Biochemist: The starting design is a 75-residue minibinder against a pyridoxamine 5'-phosphate oxidase family protein from Streptomyces.

The target sequence is: MYQNGAFRALDRQESLRLLAKAPVGRVVYTRQALPAVLPVNFSLDTDTSVLLCTSPDSDLVRAIDGGVVAFEADEFHAATRSGWSVVVTGRAAVVTDQAEHERLSRDGPTSWMPLPGAVFVRIESEIVTGRELDGARGYP

The binder starts as: MSEIDKEQAGLTEKQKAVLKEIANAGFLEYIAFREAMKNSKSKKSKAEIQKDYDKKAKELHDLYLSSLARFKAEN

Here is the predicted structure of the unmutated complex.
Amino acid sequence: MYQNGAFRALDRQESLRLLAKAPVGRVVYTRQALPAVLPVNFSLDTDTSVLLCTSPDSDLVRAIDGGVVAFEADEFHAATRSGWSVVVTGRAAVVTDQAEHERLSRDGPTSWMPLPGAVFVRIESEIVTGRELDGARGYP
Amino acid sequence: MSEIDKEQAGLTEKQKAVLKEIANAGFLEYIAFREAMKNSKSKKSKAEIQKDYDKKAKELHDLYLSSLARFKAEN
Repeated sequence: MYQNGAFRALDRQESLRLLAKAPVGRVVYTRQALPAVLPVNFSLDTDTSVLLCTSPDSDLVRAIDGGVVAFEADEFHAATRSGWSVVVTGRAAVVTDQAEHERLSRDGPTSWMPLPGAVFVRIESEIVTGRELDGARGYP
Repeated sequence: MSEIDKEQAGLTEKQKAVLKEIANAGFLEYIAFREAMKNSKSKKSKAEIQKDYDKKAKELHDLYLSSLARFKAEN
């Protein structure tokens, strides 16, 4: 039996490196000033901002454009009781620049397949907090 | 067409910006609530922290809806 004291804070670089590996994330935002959470496709751009790819009909886009939001991703492994979570907090804005939109459509990850007519939202990585859970010491 | 687009149909950009500011205040209140729940030095119970947040969240939600209704009536 182990005392669990393995939780540690990650610095920005470690946090962003882990975040880049996650397949999905969640936007924490508000609707009519109340909290809401929605899973979304995402990637990190080269400037470390979080890019969301969503449909043009999504309420999410309307709710978050020009606002402050959080974005969270995690990965946990039950067998080792270990993993990590990262939260990015910052201003969200729809990508309206045509050259930028074309670059993101062309160069974005194909695993989340930006659809024709897709809308990209950029969340600035203004505050990044990461935590790593290291499971019980050793394998009992 | 998003439900927010339908909801905000006819509003000016300035009116939409006011609604966005109320929404941002809601987000910040939620974050402050989360931090207060984690603060081991707080003298407030978790029940008191929850009650304070519920009141603030309701006030901002009501302000959002009443502002929306007023803007619709102005246009």

How does it sit?

Structural biologist: Every structure and outcome here is a prediction, with no measured affinity behind it. The binder's second helix lies against the target's strands, setting Phe27 among target Val28, Thr30, Val68, Val69 and Ala70. Binder Lys20 and Asn24 hydrogen-bond to the target backbone. On the first helix, Asp5 and Glu7 form salt bridges with target Arg62 and Arg31, while the third helix gathers His61, Tyr64 and Leu65 around target Gln32.

Biochemist: Take that as the incumbent. If it acquires leucine in place of Phe27, in that valine-rich patch, which way does binding move?

Structural biologist: Upward, the prediction says, and this design becomes the incumbent. Leu27 trades target Ala70 for Tyr29, while binder Lys20, Asn24 and Ile31 gain contact with target Gly67, Val68 and Ala70. The smaller side chain may let the helix settle closer.

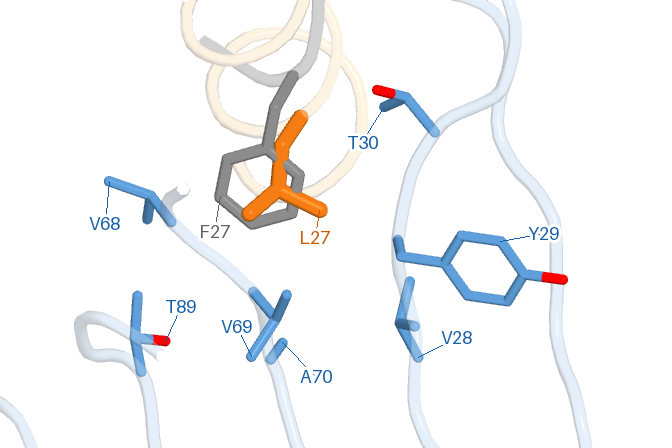
Leucine (new, orange) in place of Phe27 (old, gray), with target residues including Val28, Tyr29 and Val68 in blue. Dashes in these pictures mark polar contacts in a single prediction; the discussion ignores those that don't recur across predictions.

Biochemist: Binder Tyr64 rests against target Gln32. Would arginine in its place disrupt binding?

Structural biologist: Yes, predicted binding suffers badly. No reliable pose emerges, so I can only suspect that Gln32 needs the ring's flat face.

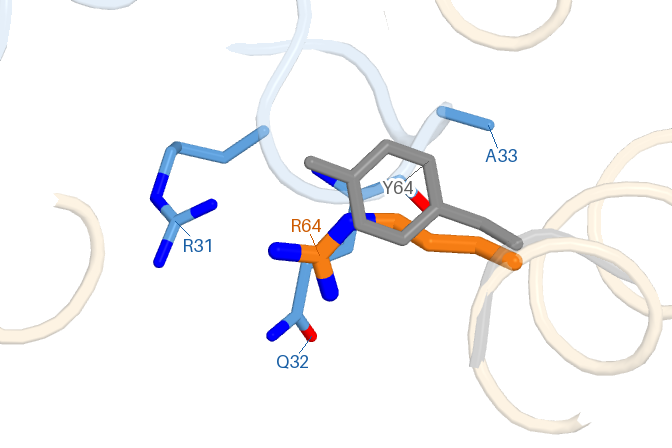
Arginine in place of Tyr64, overlaid on the earlier pose beside target Arg31, Gln32 and Ala33.

Biochemist: Does isoleucine in place of Tyr30, which touches target Val28 and Pro35, push affinity up or down?

Structural biologist: Far down, as modelled. Ile30 keeps only Pro35, and binder Lys20, Leu27 and Ile31 lose target Gly66, Val28 and Ala70. A short, branched side chain probably cannot span the same surface.

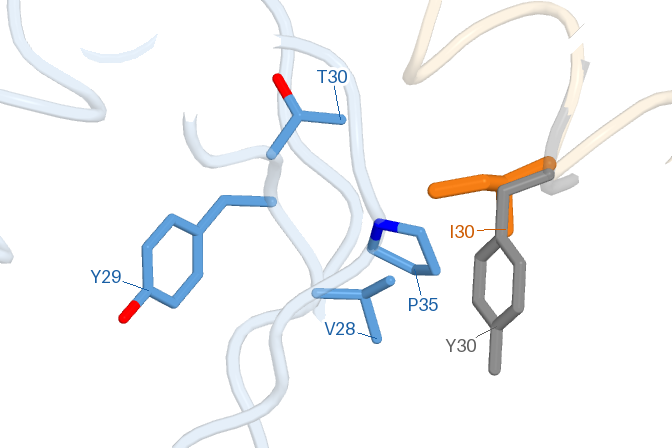
Isoleucine in place of Tyr30, near target Val28 and Pro35.

Biochemist: Binder Lys38 sits near another positive charge, target Arg131. How does asparagine there compare with the incumbent?

Structural biologist: It probably matches it, so lysine stays. Asn38 only grazes Arg131, and the repulsion it removes seems to cost little.

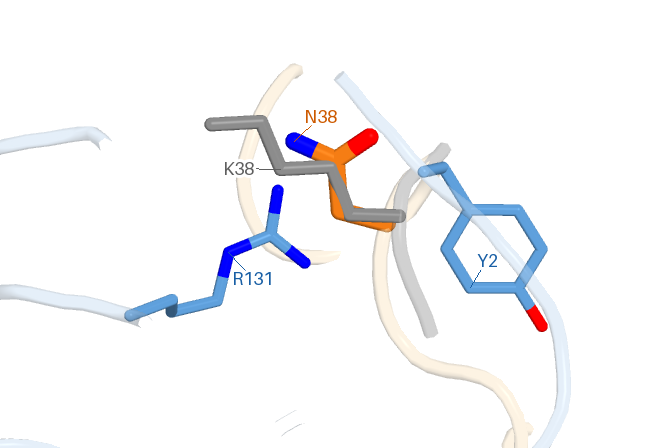
Asparagine in place of Lys38, with target Tyr2 and Arg131.

Biochemist: Binder His61 lies against target Gln32 and Leu34, hydrogen-bonding to the Gln32 backbone. With arginine in its place, where does binding go?

Structural biologist: Sharply downward, by prediction. The binder cannot be placed with confidence. Perhaps the compact ring combines packing and hydrogen bonding in a way a long, flexible chain cannot.

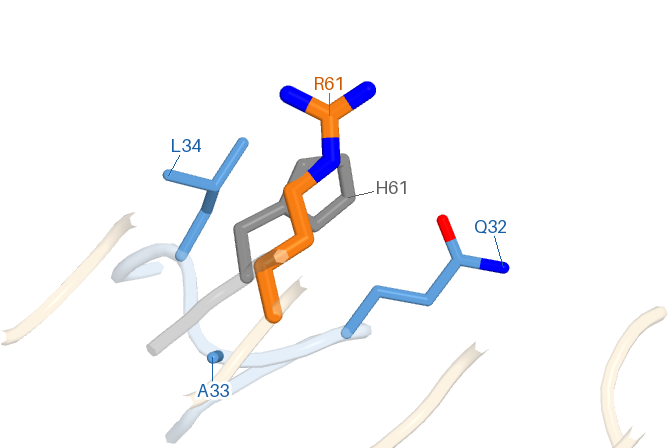
Arginine in place of His61, with target Gln32, Ala33 and Leu34.

Biochemist: The backbone of binder Ala23 hydrogen-bonds to target Thr30. Would asparagine in place of that alanine disrupt binding?

Structural biologist: No, it enhances predicted binding and joins Leu27 in the incumbent. Asn23 keeps that bond, nestles against Thr30 and adds hydrogen bonds to the backbone of target Gln32 and Ala33. These plausibly outweigh the contacts that binder Ile31 and Leu65 lose with target Ala70 and Gln32.

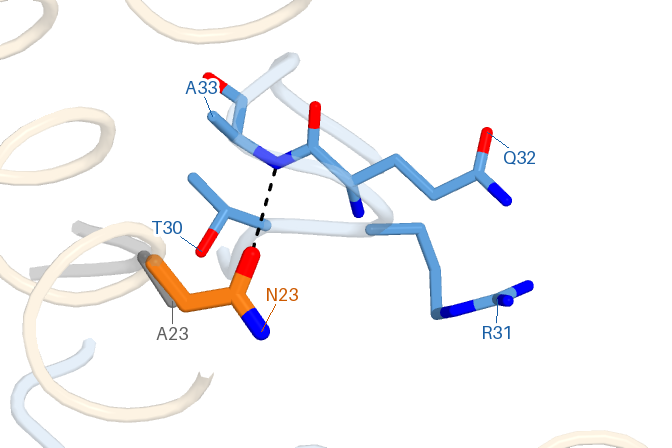
Asparagine in place of Ala23, beside target Thr30, Gln32 and Ala33.

Biochemist: Binder Asn24 touches target Val68 and hydrogen-bonds to its backbone. What is your view of phenylalanine at 24, up or down?

Structural biologist: Down, in the prediction. Phe24 still touches Val68, but the hydrogen bond goes, and binder Leu27 loses target Tyr29. Extra hydrophobic surface apparently does not repay the lost bond.

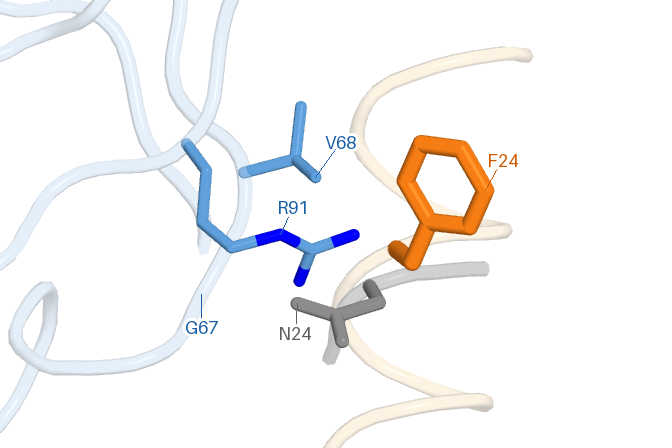
Phenylalanine in place of Asn24, near target Gly67, Val68 and Arg91.

Biochemist: Binder Leu27 contacts target Val28, Tyr29, Thr30, Val68 and Val69. With Asn23 present, how do you rate putting phenylalanine back?

Structural biologist: It probably underperforms the incumbent. The ring gains target Ala70 but loses Val28, as does binder Tyr30, and binder Asn24 lets go of target Val68. Despite gains elsewhere, the bulk seems to unseat its neighbours.

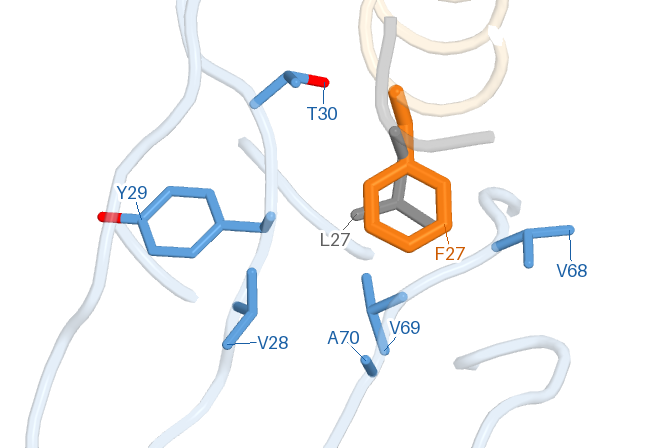
Phenylalanine in place of Leu27, among target Val28, Thr30, Val68 and Ala70.

Biochemist: Suppose the incumbent takes alanine in place of Tyr53, which just brushes target Pro35. Which way does binding move?

Structural biologist: Downward, as computed. Ala53 has no lasting contact with the target, and the binder's Ile4 backbone gains a hydrogen bond to target Asp59. The contacts don't explain the decline; the tyrosine might support the binder's own fold.

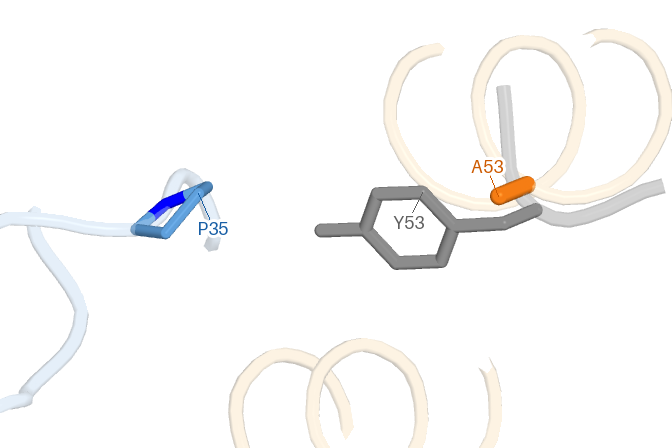
Alanine in place of Tyr53, with target Pro35.

Biochemist: Binder Glu3 hydrogen-bonds through its backbone to target Asp59. Would aspartate in place of Glu3 be disruptive?

Structural biologist: No, modelled binding looks undisturbed, and the incumbent stands. Asp3 brings its negative charge near Asp59, and binder Ile31 regains target Ala70. The backbone bond survives, which may explain the tolerance.

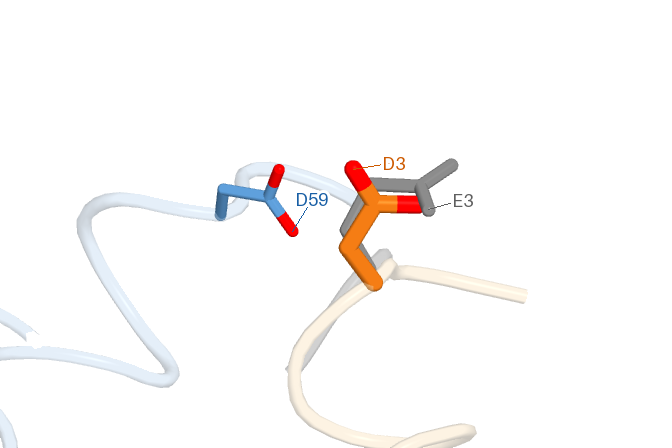
Aspartate in place of Glu3, beside target Asp59.

Biochemist: Does lysine in place of Leu27, amid the target's valines, raise or lower affinity?

Structural biologist: It lowers predicted affinity greatly, leaving no trustworthy pose. Burying a charge in that largely nonpolar patch is the likely cost.

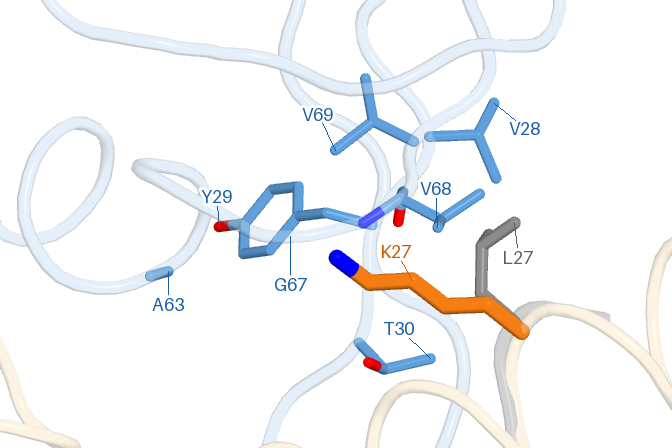
Lysine in place of Leu27, overlaid on the earlier pose among target Val28, Val68 and Val69.

Biochemist: Binder Tyr64 still leans on target Gln32. How does arginine in its place fare now that the incumbent carries Asn23?

Structural biologist: It is again expected to fall far short, and again the pose is uncertain. The bonds from Asn23 to the same target loop apparently cannot make up for this edit.

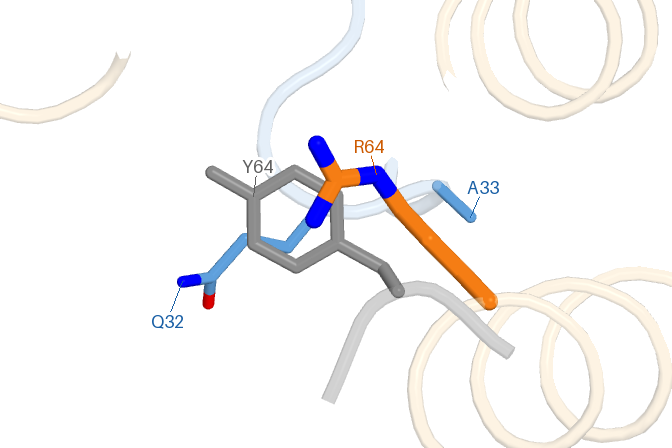
Arginine in place of Tyr64, with target Gln32 and Ala33.

Biochemist: Imagine tryptophan in place of Leu27, against those valines and target Tyr29 and Thr30. Where does binding head?

Structural biologist: Steeply downward, by prediction. Trp27 keeps all of leucine's partners and adds target Ala70, yet binder Asn24 loses both its hydrogen bond and its packing with target Val68. The large ring probably props the helix away from the strand, so touching more residues need not mean fitting better.

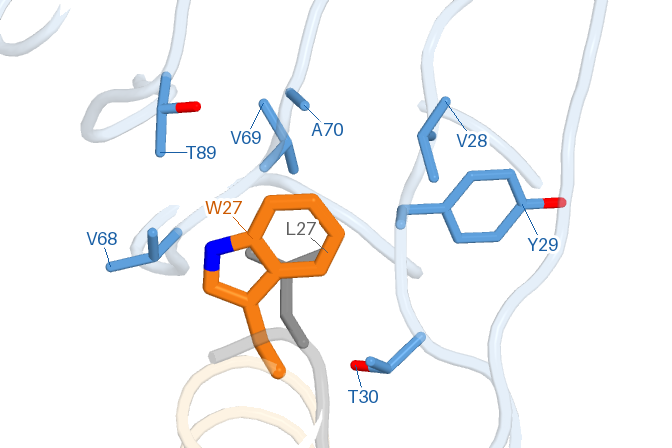
Tryptophan in place of Leu27, among target Val28, Val68, Ala70 and Thr89.

Biochemist: Would aspartate in place of Ser45, a loop residue with no persistent target contact, disrupt binding?

Structural biologist: No, computed binding is about the same, and serine stays. Asp45 also makes no stable contact, so its charge presumably matters little.

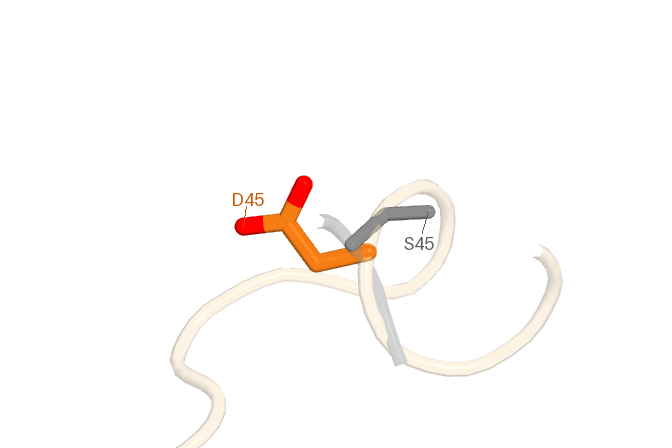
Aspartate in place of Ser45, with no target residue near enough to draw.

Biochemist: Binder Glu7 pairs with target Arg31 and hydrogen-bonds to Gln32. Does isoleucine in its place send affinity up or down?

Structural biologist: Far down, as predicted. Ile7 finds no regular partner, binder Ser2 and Glu3 lose their bonds to target Asp59, and binder Ile4 leaves Arg31. Binder Asp5 also ends up near the like charge of Asp59. Glu7 seems to hold the whole first helix in position.

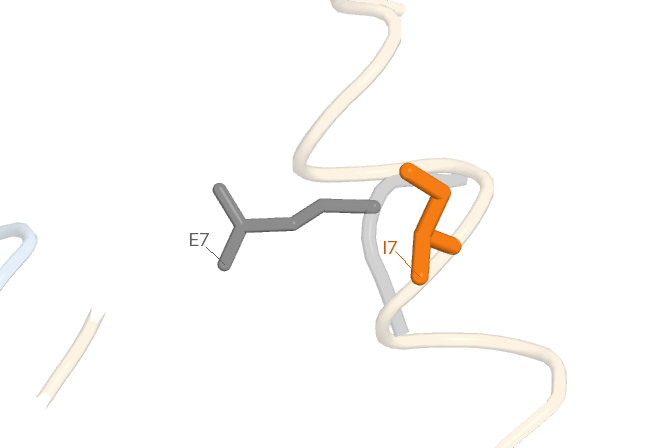
Isoleucine in place of Glu7, with the old binder overlaid on the new pose and no target residue near enough to draw.

Biochemist: Evaluate leucine in place of Tyr30, which bridges target Val28 and Pro35.

Structural biologist: It probably underperforms the incumbent by a wide margin. Like isoleucine, Leu30 retains only Pro35. Binder Leu27 also loses Val28, and binder Asn23 no longer nestles against target Thr30. Both replacements suggest that this position needs the ring's reach.

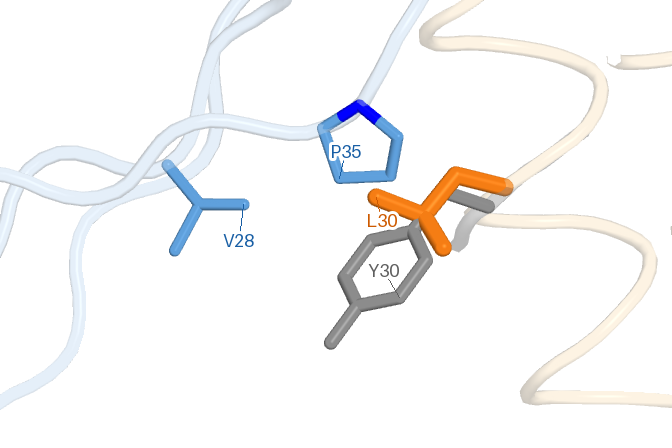
Leucine in place of Tyr30, with target Val28 and Pro35.

Biochemist: Binder Ile31 only skims target Ala70. If methionine takes its place, which direction does binding go?

Structural biologist: Upward, in the prediction, and the edit is carried forward. Met31 makes firm contact with Ala70, probably because its longer, flexible side chain closes the gap.

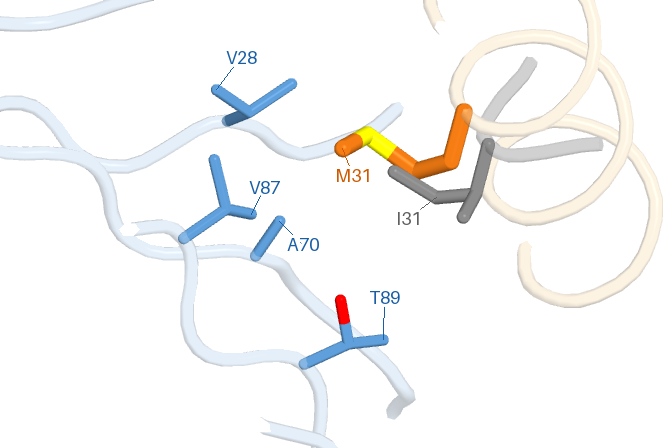
Methionine in place of Ile31, near target Val28, Ala70, Val87 and Thr89.

Biochemist: Would methionine in place of Leu65, now hardly in touch with target Gln32, harm binding?

Structural biologist: No, predicted binding stays about level, so leucine remains. Met65 does lie against Gln32, but more packing on that polar side chain seems to add little.

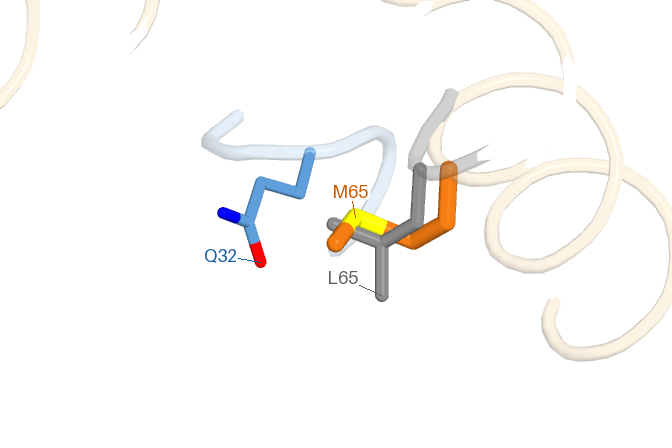
Methionine in place of Leu65, beside target Gln32.

Biochemist: Binder Ile22 has only a glancing contact with target Ala33. Does valine in its place push affinity up or down?

Structural biologist: Neither, the prediction suggests, and the incumbent is unchanged. Val22 meets Ala33 just as lightly, so the missing carbon probably does little at the interface.

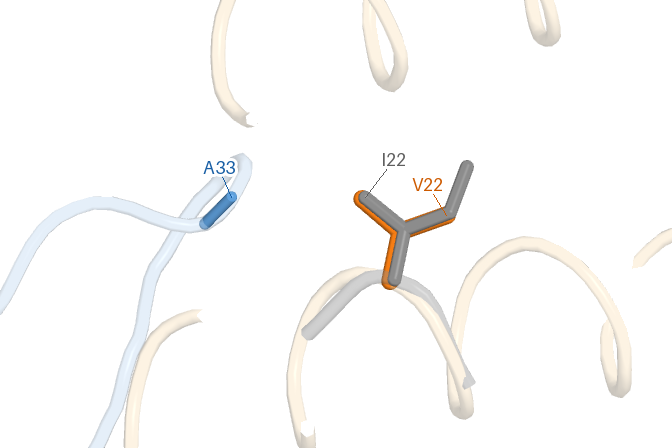
Valine in place of Ile22, beside target Ala33.

Biochemist: Which design comes out best overall?

Structural biologist: The one with leucine in place of Phe27, asparagine in place of Ala23 and methionine in place of Ile31. It is predicted to bind far better than the start, with a confidently modelled interface.

Its sequence is: MSEIDKEQAGLTEKQKAVLKEINNAGLLEYMAFREAMKNSKSKKSKAEIQKDYDKKAKELHDLYLSSLARFKAEN

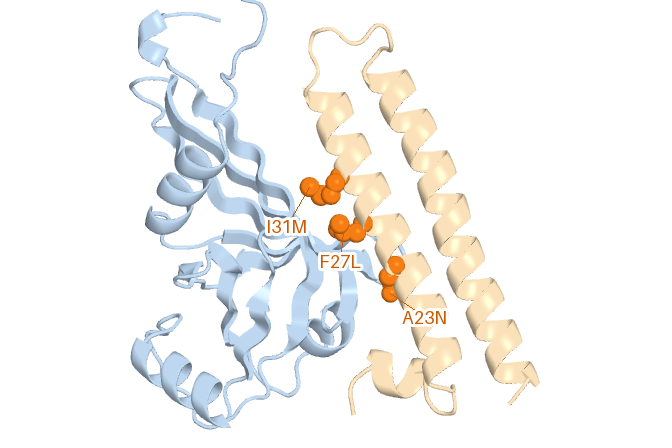
The whole final complex, with the target pale blue, the binder pale orange and the changed side chains Asn23, Leu27 and Met31 as orange spheres.

Biochemist: So what does this target want from a binder?

Structural biologist: The predictions favor a second helix that fits closely against the target's strands. That means a medium-sized hydrophobic leucine at binder position 27, a tyrosine at 30 spanning target Val28 and Pro35, and a methionine at 31 reaching target Ala70. Beside these, asparagines at 23 and 24 supply hydrogen bonds to the target backbone. On the flanks, the predictions favor an acidic Glu7 facing target Arg31, and the rings of binder His61 and Tyr64 around target Gln32.

They argue against a bulky ring or lysine at binder position 27, shorter aliphatic side chains at 30, hydrophobic replacements at 7 or 24, arginine at 61 or 64, and trimming Tyr53 to alanine. Binder positions 3, 22, 38, 45 and 65 look tolerant, though each is judged on a single edit.